The target is a DUF5615 domain-containing protein from Pyrinomonadaceae bacterium.

Target sequence: MKKKILLDHCLDWRLERYLPGHKVVTALDMGWDKVKNGALLSLAEGESFEVFITADQNLQYQQNLSGRTISIIVLVTQRNVLASLIPLAPKVLLTLETIQPGELVEVSA

Starting minibinder sequence: NQQQQEEEENEENVEDAKALAEIATLEEVIVFFIRYLEYVKENIKKMSKSEKKAAKKIIKLYAEAILKKQ

A model of the two together, with the target as the first chain:
């Protein structure tokens, strides 16, 4: 099922090229690049985003995800650069097929 | 100049697709292939000639990868 995906502003926007069949919008394009975690998730839910993709591995410890409709995919990589993110894309696509509302899934090489 | 930049970007996408198809599991390649076909179906009328050419190469790459990994 096609997902509406919010891409964290710290991730290279070109990552969307490797997530075909989904609607990807960056936090920067929404004007949310300065919005902090909990407020960001609430704004994203208000705009019917279904998945938030980020590299912030601390999000699960900072935010209570209970009752949230948005799901989170955390990209685990040593370097936050496109060349390091591209190899994760097949796993992200597979995860998007099964991820449930309010679920947080970590994706690593 | 814009046309040359688009062609270079599309060739990059083809090379990236090739590299990804090599490292991905069969299940991952199948999912990408299905989603990529959906993307092409939804966007084909808006795609440039260069984009259509790249899309054709990418579709062929993933189809071949699926057969090879079975």
């Amino acid at each position: 099922m096609k997902k509406k995906i919010l891409l964290d502003h710290c991730l290279d926007w070109r990552l969307e090229r490797y997530l075909p069949g989904h609607k990807v919008v960056t936090a920067l394009d929404m004007g949310w690049d300065k919005v902090k975690n909990g407020a960001l998730l609430s704004l994203a839910e208000g705009e019917s985003f279904e998945v938030f993709i980020t590299a912030d591995q601390n999000l699960q410890y900072q935010q209570n995800l209970s009752g949230r409709t948005i799901s989170i995919i955390v990209l685990v990589t040593q370097r936050n650069v496109l060349a390091s993110l591209i190899p994760l894309a097949p796993k992200v696509l597979l995860t998007l097929e099964t991820i449930q509302p309010g679920e947080l899934v970590e994706v690593s090489a | 100049n814009q046309q040359q930049q688009e062609e270079e970007e599309n060739e990059e996408n083809v090379e990236d697709a090739k590299a990804l198809a090599e490292i991905a599991t069969l299940e991952e390649v199948i999912v990408f292939f299905i989603r990529y076909l959906e993307y092409v179906k939804e966007n084909i009328k808006k795609m440039s000639k260069s984009e259509k050419k790249a899309a054709k190469k990418i579709i062929k790459l993933y189809a071949e990868a699926i057969l090879k990994k079975q």

All structures were computed, and the effect of each sequence change was inferred from the modelled interface rather than measured.

The L20F mutant was expected to be a much weaker binder than the starting design. Leu20, in the binder's first helix, had rested against Tyr18, Ile86, Pro87 and Pro90 of the target, whereas the mutant could not be placed reliably. Phenylalanine is also hydrophobic, but its broad, rigid ring may have been a poor fit for this patch.

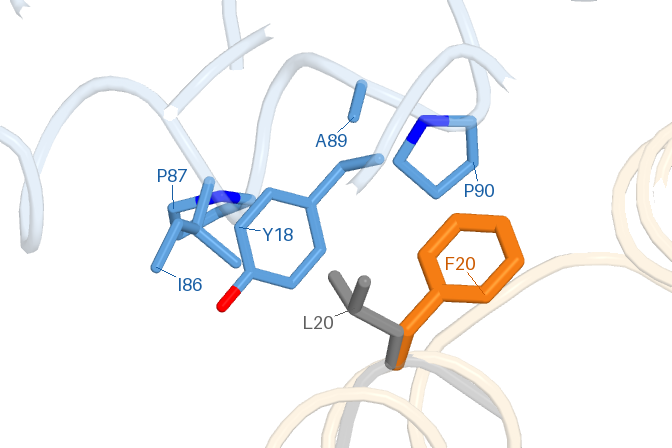
L20F superposed on the earlier pose near target Tyr18, Ile86, Pro87 and Pro90, with the old side chain in gray, the new one in orange and target residues in blue. Here and below, any dashes link polar atoms that lie close in one sampled model; the description keeps to bonds found in a majority of the models.

L20K was predicted to diminish binding sharply. No dependable binding mode emerged, probably because lysine brought a charge to the largely nonpolar surface that leucine had covered. Together with the phenylalanine result, this suggested that both shape and hydrophobicity mattered here.

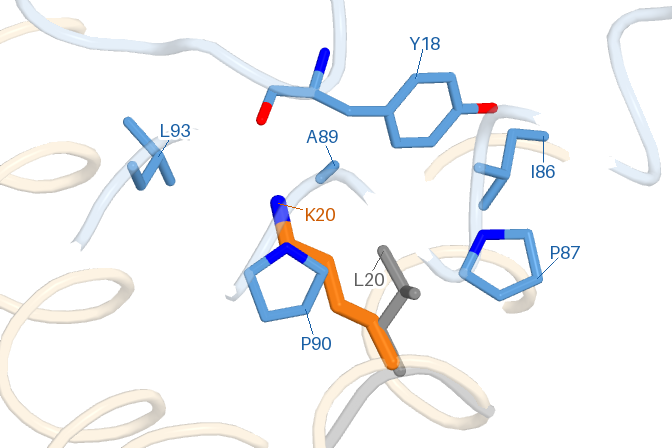
L20K superposed on the earlier pose near target Tyr18, Ile86, Pro87 and Pro90.

With R35H, in the binder's second helix, a far weaker binder was expected. Arg35 had hydrogen-bonded to the backbone of target Met1, lain against Met1, Pro20, Gly21 and His22, and formed a salt bridge with Glu97. Histidine is shorter and mostly neutral, so it presumably could not span these partners, and the mutant's position on the target was uncertain.

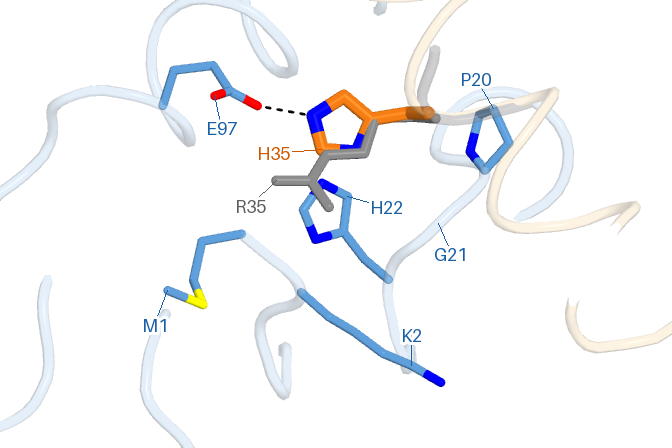
R35H with target Met1, Pro20, Gly21, His22 and Glu97.

The neighbouring replacement Y36K was predicted to diminish binding severely. The binder's Tyr36 had leaned on target Pro20, a favorable pairing of an aromatic face with a proline ring. A flexible, charged lysine offers no such face, which may explain why no convincing complex was obtained.

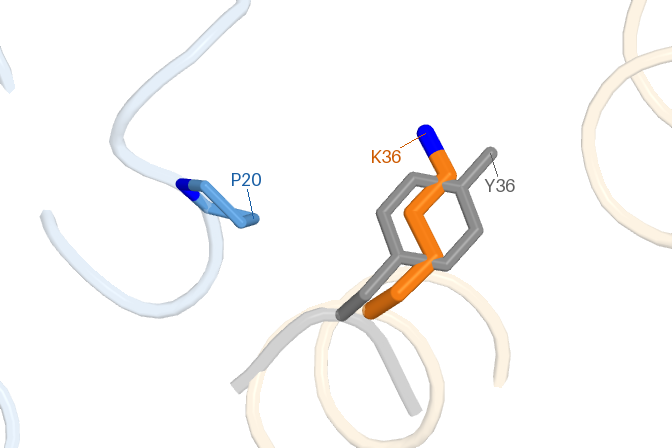
Y36K superposed on the earlier pose beside target Pro20.

N13L, in the first helix, was predicted to boost binding greatly. The binder's Asn13 had only grazed target Arg17 and Tyr18, whereas Leu13 settled against Tyr18. The gain plausibly came from covering the aromatic ring with a nonpolar side chain, perhaps aided by leucine's greater preference for helices. This mutant became the running best.

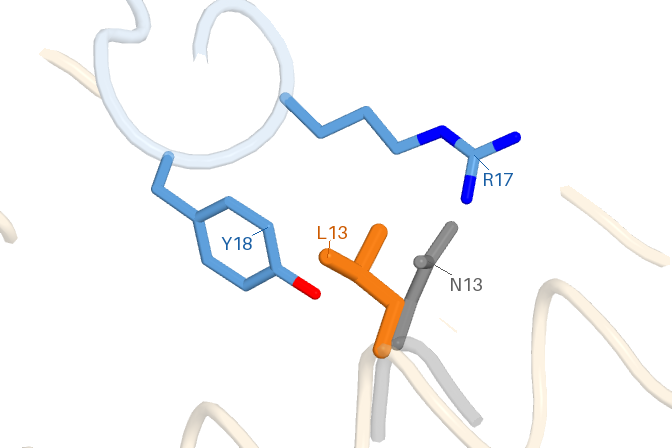
N13L with target Arg17 and Tyr18.

At the same position, L13K was expected to give a much weaker binder than the running best. The contact between Leu13 and target Tyr18 gave way to an unreliable arrangement of the chains. Lysine probably covered the ring less well, and its charge may have been unwelcome near target Arg17.

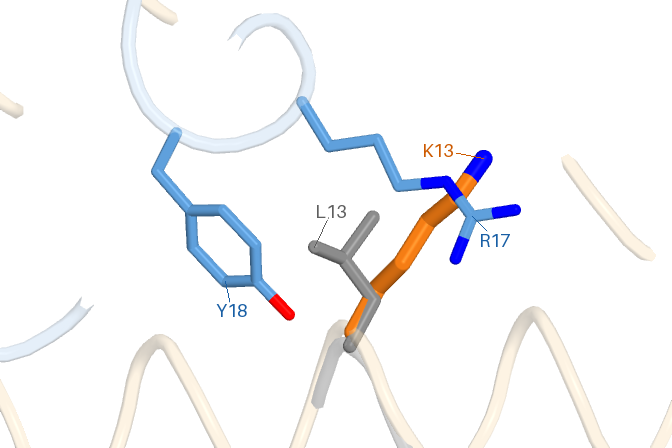
L13K superposed on the earlier pose near target Arg17 and Tyr18.

E28Q+E42R was predicted to diminish binding greatly. In the binder's second helix, Glu28 had lain against target Pro90, Lys91 and Leu94 and formed a salt bridge with Lys91, while Glu42 had paired with target Lys2. Neutralizing one acid and reversing the charge of the other left no credible docked structure, but the loss could not be assigned to either replacement.

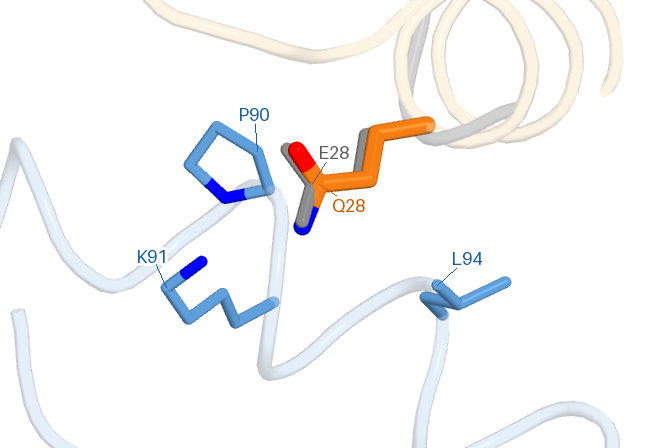
E28Q, from E28Q+E42R, superposed on the earlier pose near target Pro90, Lys91 and Leu94.

The E42L mutant was expected to be a weaker binder. The salt bridge to target Lys2 disappeared, and Leu42 found no persistent contact in its place. The acid therefore seemed useful, although the complex could still be modelled without it.

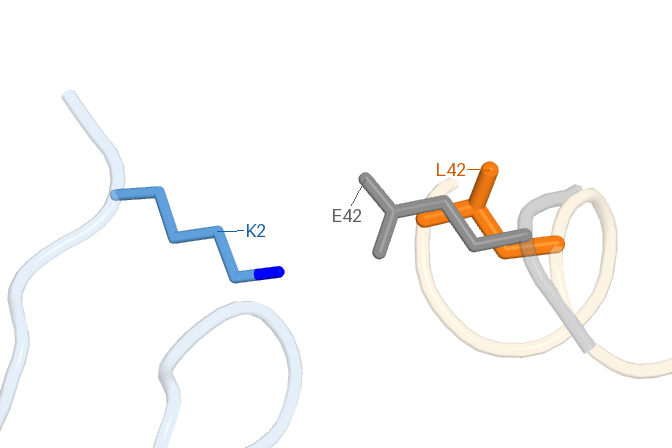
E42L with target Lys2.

For V31T+Y39L, both in the second helix, the prediction was greatly diminished binding. The binder's Val31 had sat against target Leu93, Leu94 and Glu97, and Tyr39 against Pro20, but the mutant had no well-defined placement. Threonine put a hydroxyl into a mostly nonpolar contact and leucine removed an aromatic ring, so either or both could have been responsible.

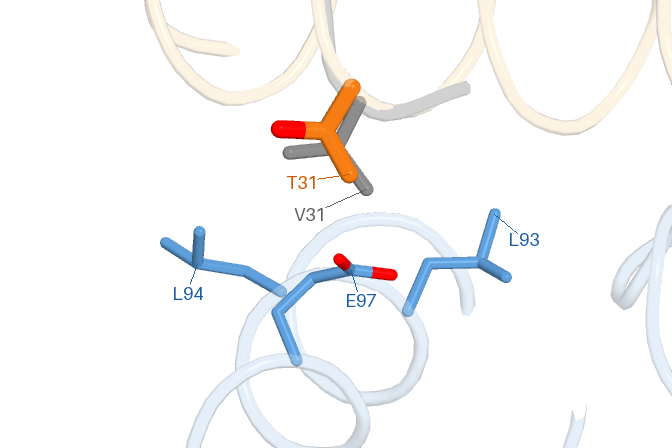
V31T, from V31T+Y39L, superposed on the earlier pose near target Leu93, Leu94 and Glu97.

L13D+E28L was expected to yield a far weaker binder. Aspartate replaced the leucine covering target Tyr18, while the new leucine at binder position 28 could not pair with target Lys91. The chains no longer docked convincingly, and the contributions of the two replacements could not be separated.

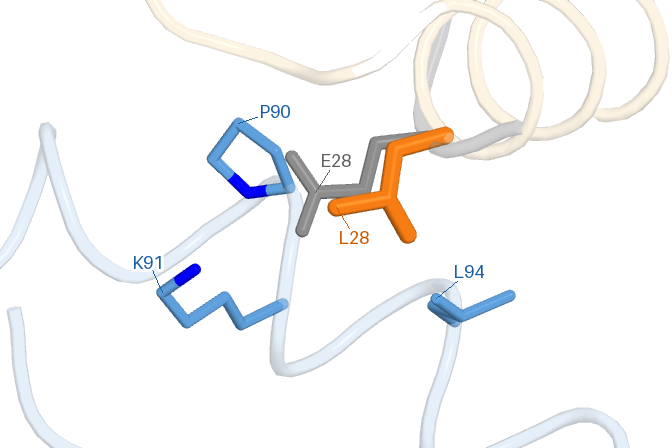
E28L, from L13D+E28L, superposed on the earlier pose near target Pro90, Lys91 and Leu94.

E28D was predicted to diminish binding steeply. Aspartate kept the negative charge, yet no trustworthy binding mode was found. Being a methylene shorter and less suited to a helix, it may have failed to reproduce the way Glu28 lay along target Pro90, Lys91 and Leu94. Charge alone was evidently insufficient.

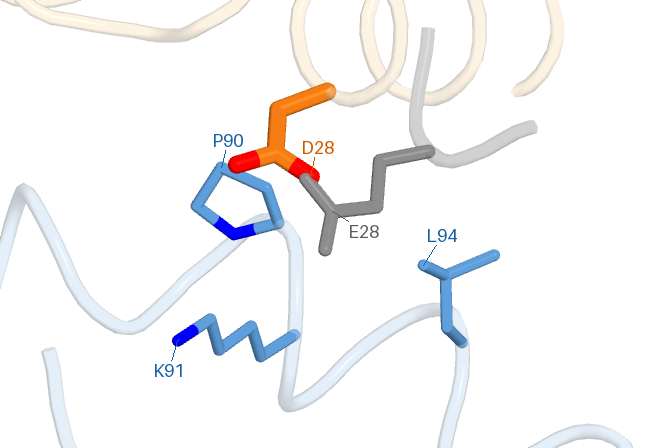
E28D with target Pro90, Lys91 and Leu94.

The D16N+A63K mutant was expected to be a stronger binder. In the binder's first helix, Asn16 retained the hydrogen bond and packing that Asp16 had made with target Tyr18. Position 63, in the third helix, had no lasting contact with the target as either alanine or lysine. These contacts did not explain the gain, and neither replacement could be credited alone. Both were carried forward with N13L in the new running best.

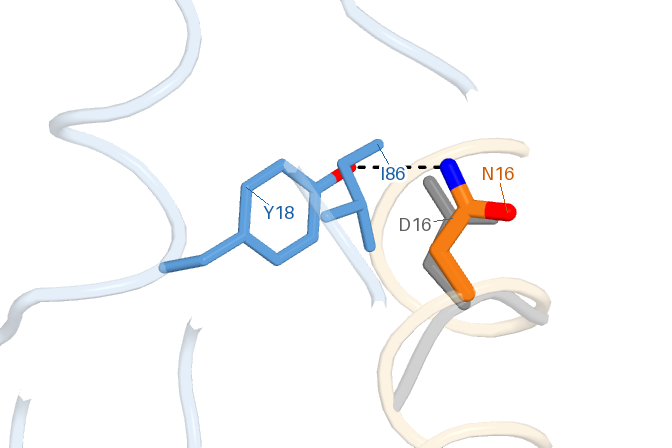
D16N, from D16N+A63K, with target Tyr18 and Ile86.

A large drop in binding was predicted for F32E. In the running best, Phe32 of the second helix had nestled against target Tyr18, Pro20 and Leu93. Glutamate removed the ring and introduced a charge among these hydrophobic groups, a likely reason why the mutant could not be positioned with any certainty.

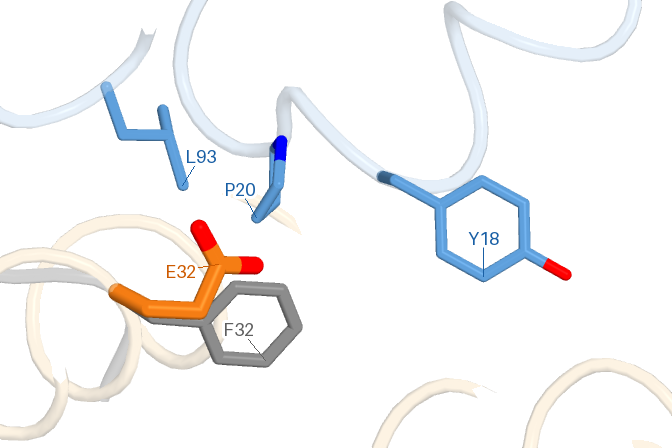
F32E superposed on the earlier pose near target Tyr18, Pro20 and Leu93.

I23T, late in the first helix, was predicted to leave binding essentially unchanged. The binder's Ile23 had touched target Pro87, whereas the smaller Thr23 made no consistent contact, and Asn16 gained one with target Ile86. The contact with Pro87 was either minor or offset by this gain. The running best kept isoleucine.

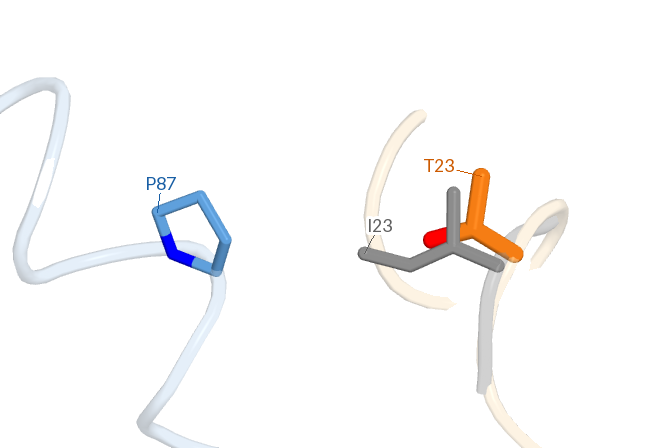
I23T with target Pro87.

The E27P mutant was expected to be neither a stronger nor a weaker binder. Pro27 lay against target Leu94 as Glu27 had, and its location near the start of the second helix may explain why proline was tolerated. The binder's Glu28 lost its salt bridge with target Lys91, suggesting that this bridge was not essential in itself. The replacement was not retained.

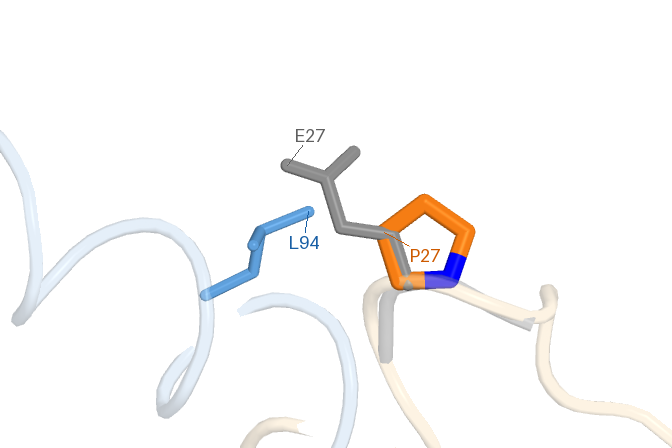
E27P with target Leu94.

L20K+E38T was predicted to diminish binding drastically. In the running best, Leu20 had covered target Ile86, Pro87 and Pro90, while Glu38 in the second helix had merely brushed Gly21. The mutant had no reliable placement. Because L20K alone had been similarly damaging in the starting design, the lysine was probably sufficient to explain the loss, and the effect of E38T remained unknown.

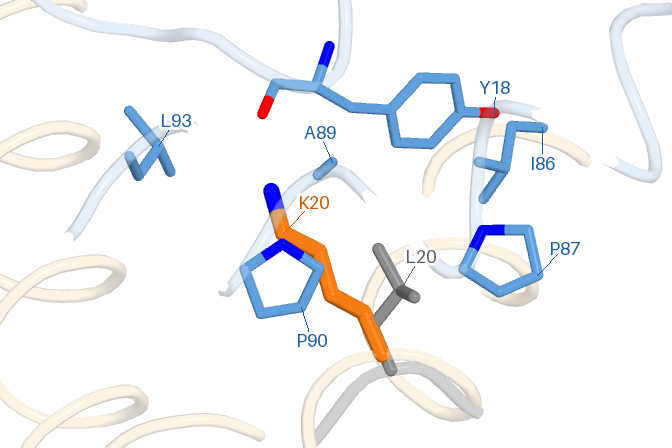
L20K, from L20K+E38T, superposed on the earlier pose near target Ile86, Pro87 and Pro90.

The best design overall was N13L+D16N+A63K, which formed a confidently modelled interface and was expected to be a much stronger binder than the starting design.

Final sequence: NQQQQEEEENEELVENAKALAEIATLEEVIVFFIRYLEYVKENIKKMSKSEKKAAKKIIKLYKEAILKKQ

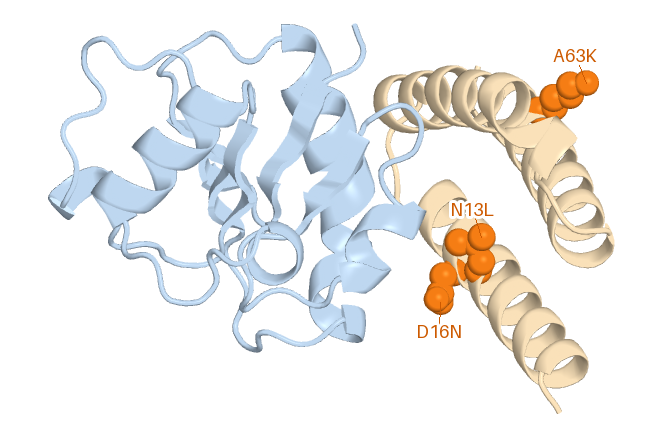
The whole final complex, with the target in pale blue, the binder in pale orange and side chains that differ from the start as orange spheres.

Overall, the predictions favored close nonpolar coverage of the target surface formed by Tyr18, Pro20 and the helical residues from Ile86 to Leu94. On the binder's first helix, this meant leucine at position 13 against Tyr18 and at position 20 against Ile86, Pro87 and Pro90. On the second, it meant aromatic rings at positions 32 and 36 around Pro20. Val31 and Tyr39 of the binder extended this surface, but were tested only together.

The favored polar residues were those with enough reach: Arg35 to span the target's Met1 backbone and Glu97, Glu28 to lie along Pro90, Lys91 and Leu94, and Glu42 to pair with Lys2. The binder's Asn16, hydrogen-bonded to target Tyr18, was favored as a pair with Lys63, while positions 23 and 27 tolerated the replacements tried. The predictions argued against charged side chains at binder positions 13, 20, 32 and 36, a bulky ring at 20, shorter side chains at 28 and 35, and loss of the acid at 42.